The target is an AsnC family protein from Pelagimonas varians, possibly a single domain of it: MTCLFVQIQCRPGTTYKVADEIALREFHSELYSTSGQYELLMKLYVPEDEDVGKYINAKLMDIDGIERTFTTLTFKAF

The starting design is an 89-residue minibinder: MKEQRKVLTLSDGSELIMEIRDDGDTVEVTASAQIKNGDIREAFEEASEILQDIMADVKGDENLDLTVQQDIDKDGKEVRFKLTVTRKN

In silico complex, binder last:
Amino acid sequence: MTCLFVQIQCRPGTTYKVADEIALREFHSELYSTSGQYELLMKLYVPEDEDVGKYINAKLMDIDGIERTFTTLTFKAF
Amino acid sequence: MKEQRKVLTLSDGSELIMEIRDDGDTVEVTASAQIKNGDIREAFEEASEILQDIMADVKGDENLDLTVQQDIDKDGKEVRFKLTVTRKN
């Protein structure tokens, strides 16, 4: 499993709707509201044989309200 | 201080502009594409496949530190990725 952190930028007024939809889909490990350029921070795990971009598209990018994602891949926990 | 620029054509005709910067200790690969007429989600997947191929060349080398980021911007119609490889000391 590869651990990802995904920052999600939402259209104004849609942040809680997007968060509710993510919660319903139940693919994430953790989800937080954040300050700054992005409204949500999500932690998830992806199978090592999956392409990260395909996984994000399939799980997340069709949710109405999401305008942008910034994904950081992690390779080791300390 | 070496810089290289490559241009790759995605399936919708959009150009993925890849820049490679090597300062001797760190190699940084950045790529971006502005999507005019195609599906940005498909472009994101294509860019991700290219990134995965690059990662495969360096993944598993215990003497290297790797950072990887991917970005899709639906409003700006842009996809990006960044890979940084640094020698451990």

The site has two parts. An exposed target strand, Glu67 to Leu73, pairs backbone to backbone with the binder's fourth strand and the loop after it. Beside it, the binder's first helix lies against the target's helical region, from Asp51 to Met61. At one end, target Leu73 and Phe75 form a hydrophobic patch that meets both binder elements.

All structures and binding outcomes here are computed predictions, not measurements. Each round changes binder residues in the current lead, which is initially the starting design.

## Round 1

Problem: Which direction does binding move with Gln52 to Ser and Val68 to Ala?

Solution: Downward, the model predicts, so neither change is kept. Ser52 trades packing against target Asp51 for a hydrogen bond, while Ala68 still touches target Leu73 and Phe75. Binder Arg41 loses a hydrogen bond to target Asn57, and binder Phe44 leaves target Ile56, suggesting a less snug helix.

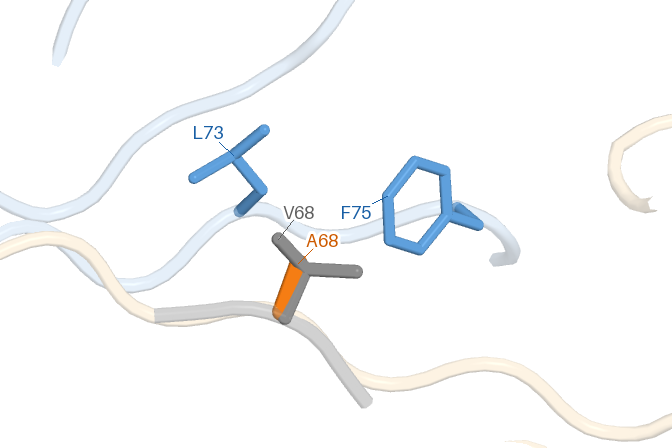
Val68 to Ala beside target Leu73 and Phe75, with the old side chain gray, the new one orange and target residues blue. Dashes in these pictures mark polar contacts in a single prediction; the text follows the consensus of the predictions, so the two can differ.

## Round 2

Problem: Should Asp71 to Glu and Lys74 to Tyr go into the design?

Solution: No; they are predicted to undermine binding. Glu71 preserves the salt bridge to target Arg68, but Tyr74 gives up lysine's hydrogen bonds to the backbone of target Met61 and Ile66. Backbone oxygens suit lysine's charged tip, so that loss may matter. Binder Met55 also leaves the hydrophobic patch.

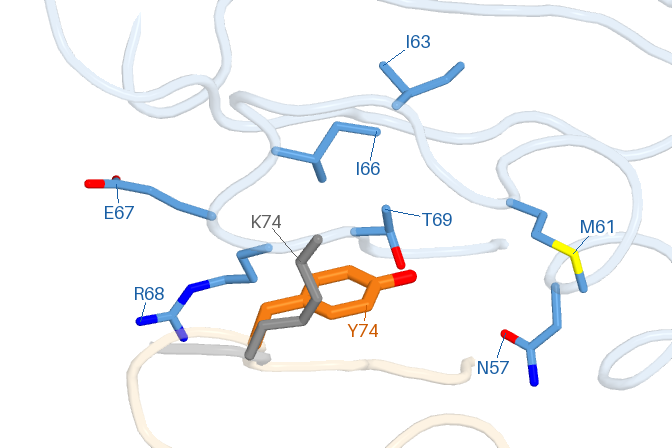
Lys74 to Tyr near target Met61, Ile66 and Glu67.

## Round 3

Problem: Are Glu45 to Gln and Asp73 to Leu favourable or unfavourable for binding?

Solution: Strongly unfavourable in the prediction, and both are dropped. In the lead, Glu45 lies against target Lys54 and hydrogen-bonds to target Asn57, while Asp73 forms a salt bridge with target Arg68. The variant cannot be placed reliably, but removing two negative charges beside positive ones is a plausible cause.

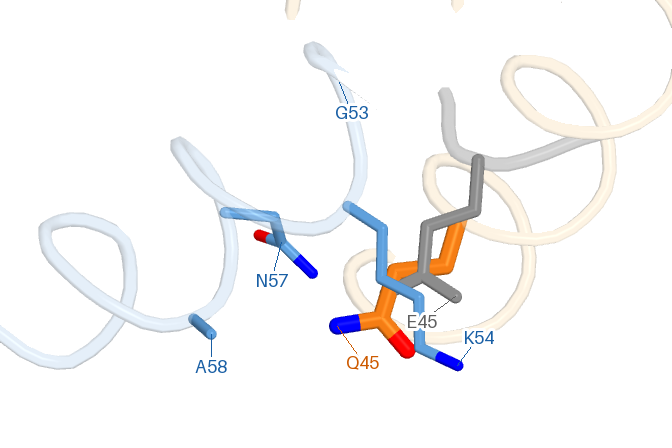
Glu45 to Gln near target Lys54 and Asn57.

## Round 4

Problem: Should we expect Ile72 to Gln and Lys77 to Arg to boost binding?

Solution: No, expect a steep decline; the lead stands. Ile72 rests against target Met61 and pairs with the backbone of target Thr69, whereas Lys77 has no steady partner. With no dependable structure for the variant, contacts cannot explain the drop.

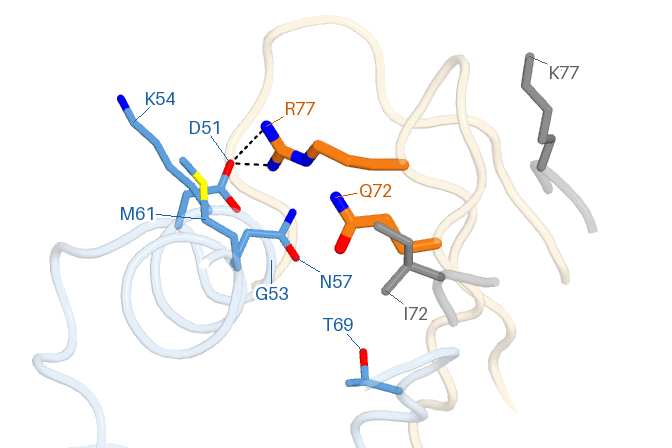
Ile72 to Gln and Lys77 to Arg, with target Asn57, Met61 and Thr69.

## Round 5

Problem: With Met55 to Trp and Lys74 to His, is binding tightened or loosened?

Solution: Greatly loosened, according to the model, so the pair is discarded. How this variant sits is uncertain. Tryptophan may be too bulky where Met55 meets target Leu73 and Phe75, and histidine may fall short of the target backbone that Lys74 reaches.

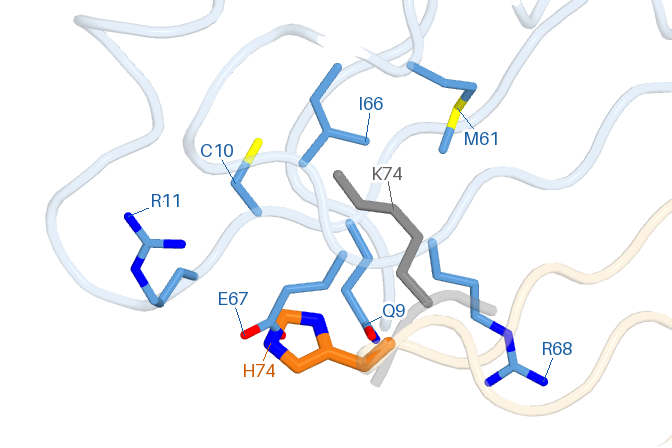
Lys74 to His, overlaid on the earlier design's pose, near target Met61, Ile66 and Glu67.

## Round 6

Problem: In which direction do Phe44 to Leu and Leu66 to Phe push binding?

Solution: Sharply downward in the model, and neither stays. Phe44 covers target Gly53 and Ile56, where glycine's lack of a side chain probably leaves room for a flat ring. Leu44 touches target Asn57 instead, and binder Arg41, Glu45 and Ser48 each lose a hydrogen bond. Phe66 only grazes target Phe75, against which leucine sits closely.

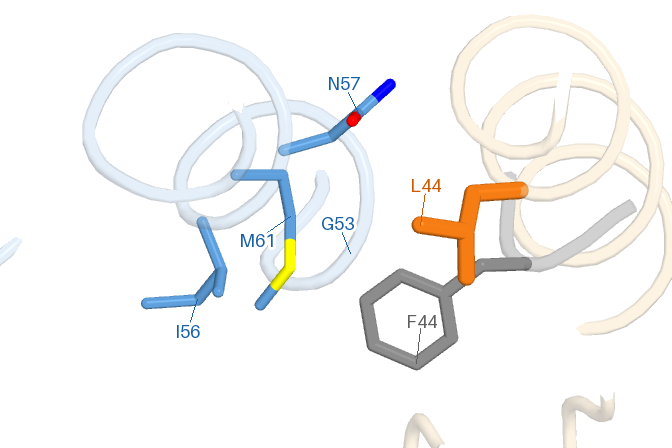
Phe44 to Leu near target Gly53, Ile56 and Asn57.

## Round 7

Problem: Which way does binding move with Met55 to Arg and Asp75 to Lys?

Solution: Downward, as computed, so the lead is unchanged. Met55 contacts target Leu73 and Phe75, but Arg55 merely brushes the leucine, as might be expected of a charge at a hydrophobic patch. Binder residue 75 hardly reaches target Glu67 in either form.

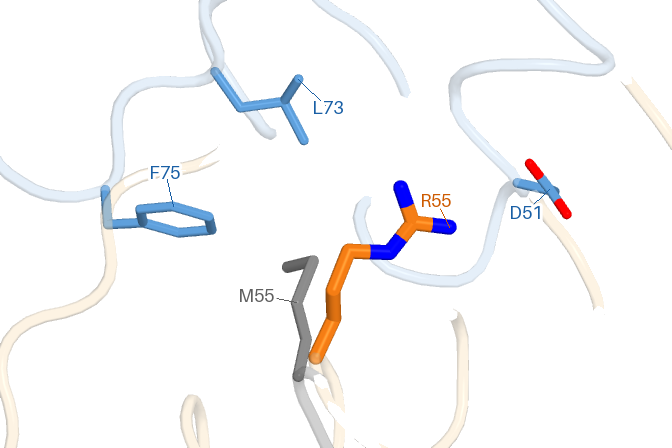
Met55 to Arg near target Asp51, Leu73 and Phe75.

## Round 8

Problem: Should Phe44 to Leu and Ile72 to Phe be adopted?

Solution: No; they are predicted to undermine binding severely. No trustworthy arrangement emerges. The ring over target Gly53 and Ile56 is again missing, and a new ring at binder position 72 may crowd target Met61.

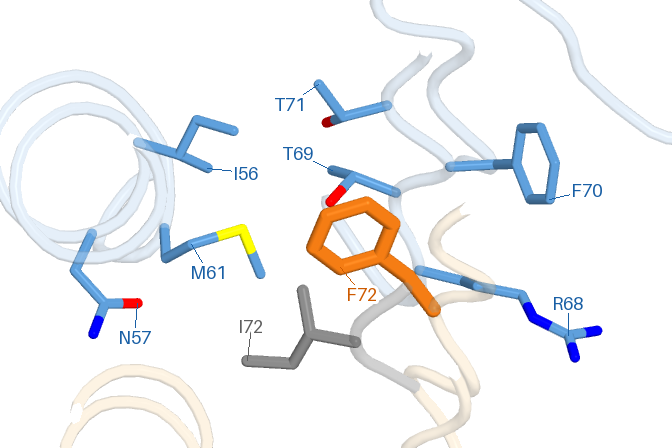
Ile72 to Phe, overlaid on the earlier design's pose, near target Ile56, Met61 and Thr69.

## Round 9

Problem: State whether Phe44 to Asp with Leu66 to Ala is favourable or unfavourable.

Solution: Highly unfavourable for predicted binding, and both are set aside. The model finds no convincing complex. Aspartate would bring a charge to the nonpolar surface at target Gly53 and Ile56, while alanine probably cannot match leucine's reach to target Phe75.

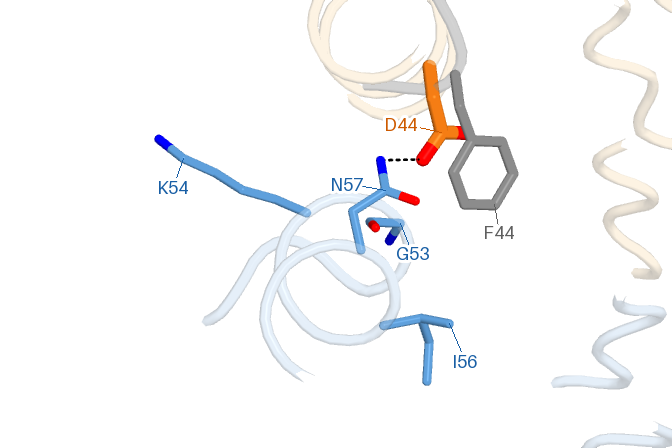
Phe44 to Asp near target Gly53 and Ile56.

## Round 10

Problem: Should we expect a boost from Glu45 to Gln and Gln52 to Glu?

Solution: No, expect a large decline; neither is retained. The variant's placement is unresolved, but charge offers a possible reason. The pair removes an acid beside positive target Lys54 and adds one beside negative target Asp51.

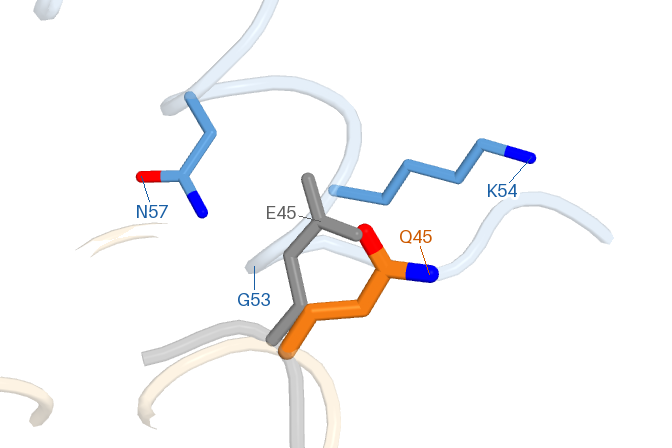
Glu45 to Gln beside target Gly53, Lys54 and Asn57.

## Round 11

Problem: With Gln70 to Leu and Asp75 to Lys, is binding tightened or loosened?

Solution: Tightened, by the look of the prediction, and this variant becomes the current lead. Leu70 keeps the backbone pairing with target Thr71 but lacks glutamine's contact with target Val52. Lys75, like the aspartate, only skims target Glu67. The contacts do not explain the gain, though leucine may suit the nonpolar surroundings and lysine may ease repulsion from that glutamate.

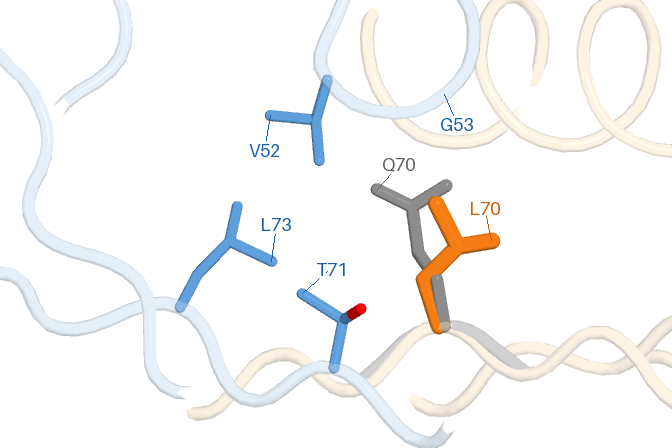
Gln70 to Leu near target Val52, Thr71 and Leu73.

## Round 12

Problem: In which direction do Glu45 to Thr and Leu70 to Asn push binding?

Solution: Far downward, the model predicts, so both are rejected. Thr45 still touches target Lys54 and hydrogen-bonds to target Asn57, but has no charge. Asn70 adds a hydrogen bond to target Thr71. That apparently fails to compensate as binder Phe44, Ser48 and Met55 lose contacts with target Ile56, Gly53 and Leu73, respectively.

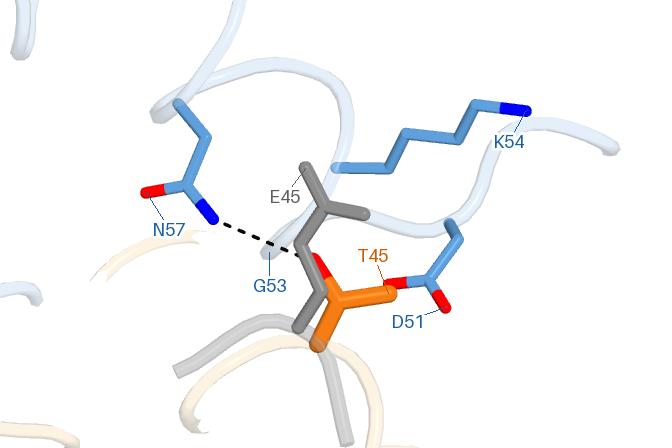
Glu45 to Thr near target Lys54 and Asn57.

## Round 13

Problem: Which direction does binding move with Arg41 to Gln and Leu70 to Asn?

Solution: Steeply downward in the prediction; the lead holds. Gln41 stays against target Asn57 and Met61 but loses arginine's hydrogen bond to the Asn57 backbone. Asn70 again bonds to target Thr71, and again binder Phe44 and Met55 lose hydrophobic contacts. The repetition casts suspicion on asparagine, although it is never tested alone.

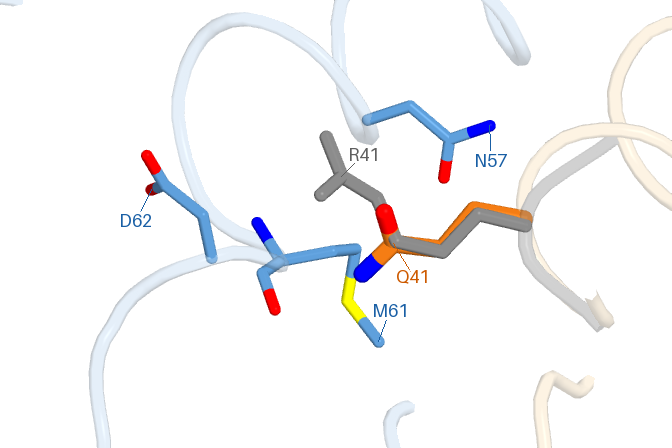
Arg41 to Gln near target Asn57, Met61 and Asp62.

## Round 14

Problem: Should Val68 to Ile and Lys74 to Tyr join the current lead?

Solution: No; they appear to weaken modelled binding. Ile68 keeps valine's contacts with target Leu73 and Phe75. Tyr74 lies along target Ile66, Glu67 and Arg68, but once more sacrifices the hydrogen bonds from lysine's tip. Target Met61 also loses its packing with binder residues 41, 72 and 74, which may add to the cost.

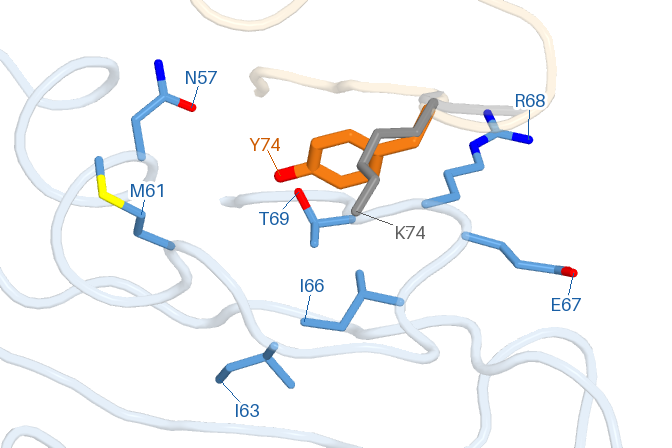
Lys74 to Tyr near target Met61, Ile66, Glu67 and Arg68.

## Round 15

Problem: Are Leu66 to Phe and Gln69 to Thr favourable or unfavourable?

Solution: Neither; the pair looks neutral in the model and is not carried forward. Phe66 retains contact with target Phe75, and Thr69 with target Phe70. This tolerance hints that Phe44 to Leu is the costlier change in round 6, though the backgrounds differ.

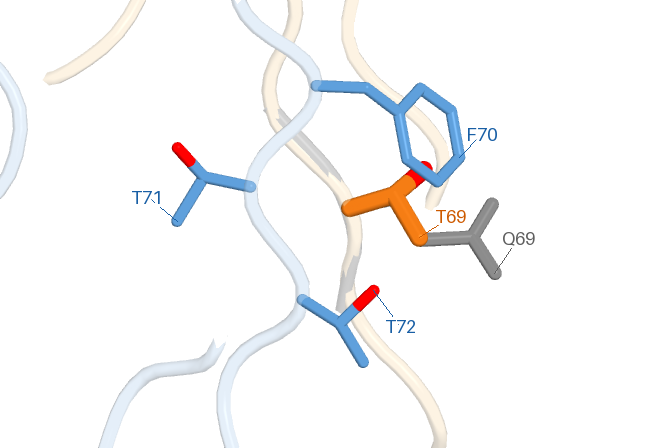
Gln69 to Thr near target Phe70, Thr71 and Thr72.

## Round 16

Problem: Should we expect Val68 to Ala and Ile72 to Gln to boost binding?

Solution: Yes, a boost is predicted, and both enter the lead. Ala68 keeps its contacts with target Leu73 and Phe75. Gln72 preserves those with target Met61 and Thr69, and its amide adds a hydrogen bond to target Asn57. Binder Leu70 now reaches target Val52, while binder Lys74 loses its hydrogen bond to target Met61.

Both changes belong to losing pairs in rounds 1 and 4. Their partners there may be responsible, or they may work only together or alongside Leu70.

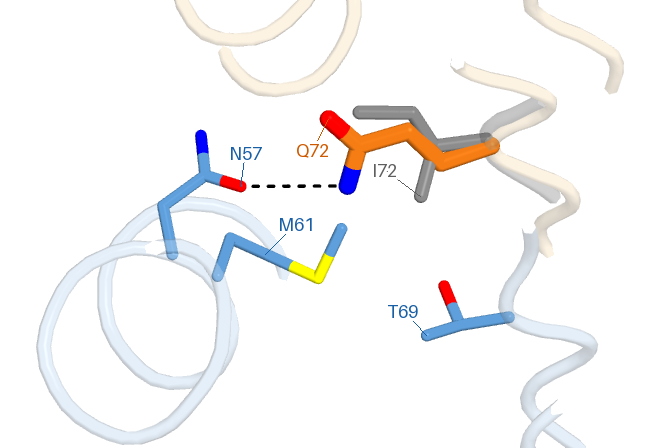
Ile72 to Gln near target Asn57, Met61 and Thr69.

## What the target wants

The best design carries Val68 to Ala, Gln70 to Leu, Ile72 to Gln and Asp75 to Lys, and is predicted to bind far better than the start: MKEQRKVLTLSDGSELIMEIRDDGDTVEVTASAQIKNGDIREAFEEASEILQDIMADVKGDENLDLTAQLDQDKKGKEVRFKLTVTRKN

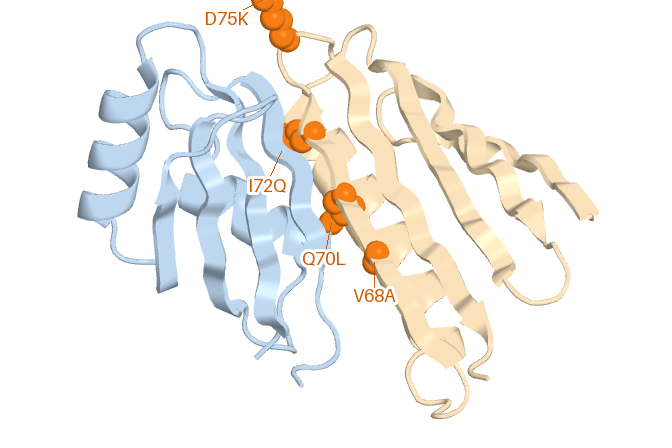
The final complex, with the target pale blue, the binder pale orange and side chains that differ from the start as orange spheres.

Because every round pairs two changes, preferences at single positions remain inferences. Along the binder's strand and loop, the predictions favour backbone pairing through positions 68, 70, 72 and 74. The best combination has a small nonpolar residue at 68, leucine at 70 against target Val52 and Leu73, glutamine at 72 reaching target Asn57, and lysines at 74 and 75. It retains binder Asp71 and Asp73 beside target Arg68, and a sizeable hydrophobic residue at 66 against target Phe75.

On the binder's helix, the predictions favour the original residues: Arg41 and Glu45 bonding to target Asn57, aromatic Phe44 over target Gly53 and Ile56, neutral polar Ser48 and Gln52 at target Asp51, and flexible, nonpolar Met55 on the hydrophobic patch.

They argue against removing the binder's ring at 44 or its charges at 41 and 45, and against an acid at 52, charge or bulk at 55, asparagine at 70 or a ring at 74. An added hydrogen bond seems worthwhile only when the surrounding hydrophobic packing survives.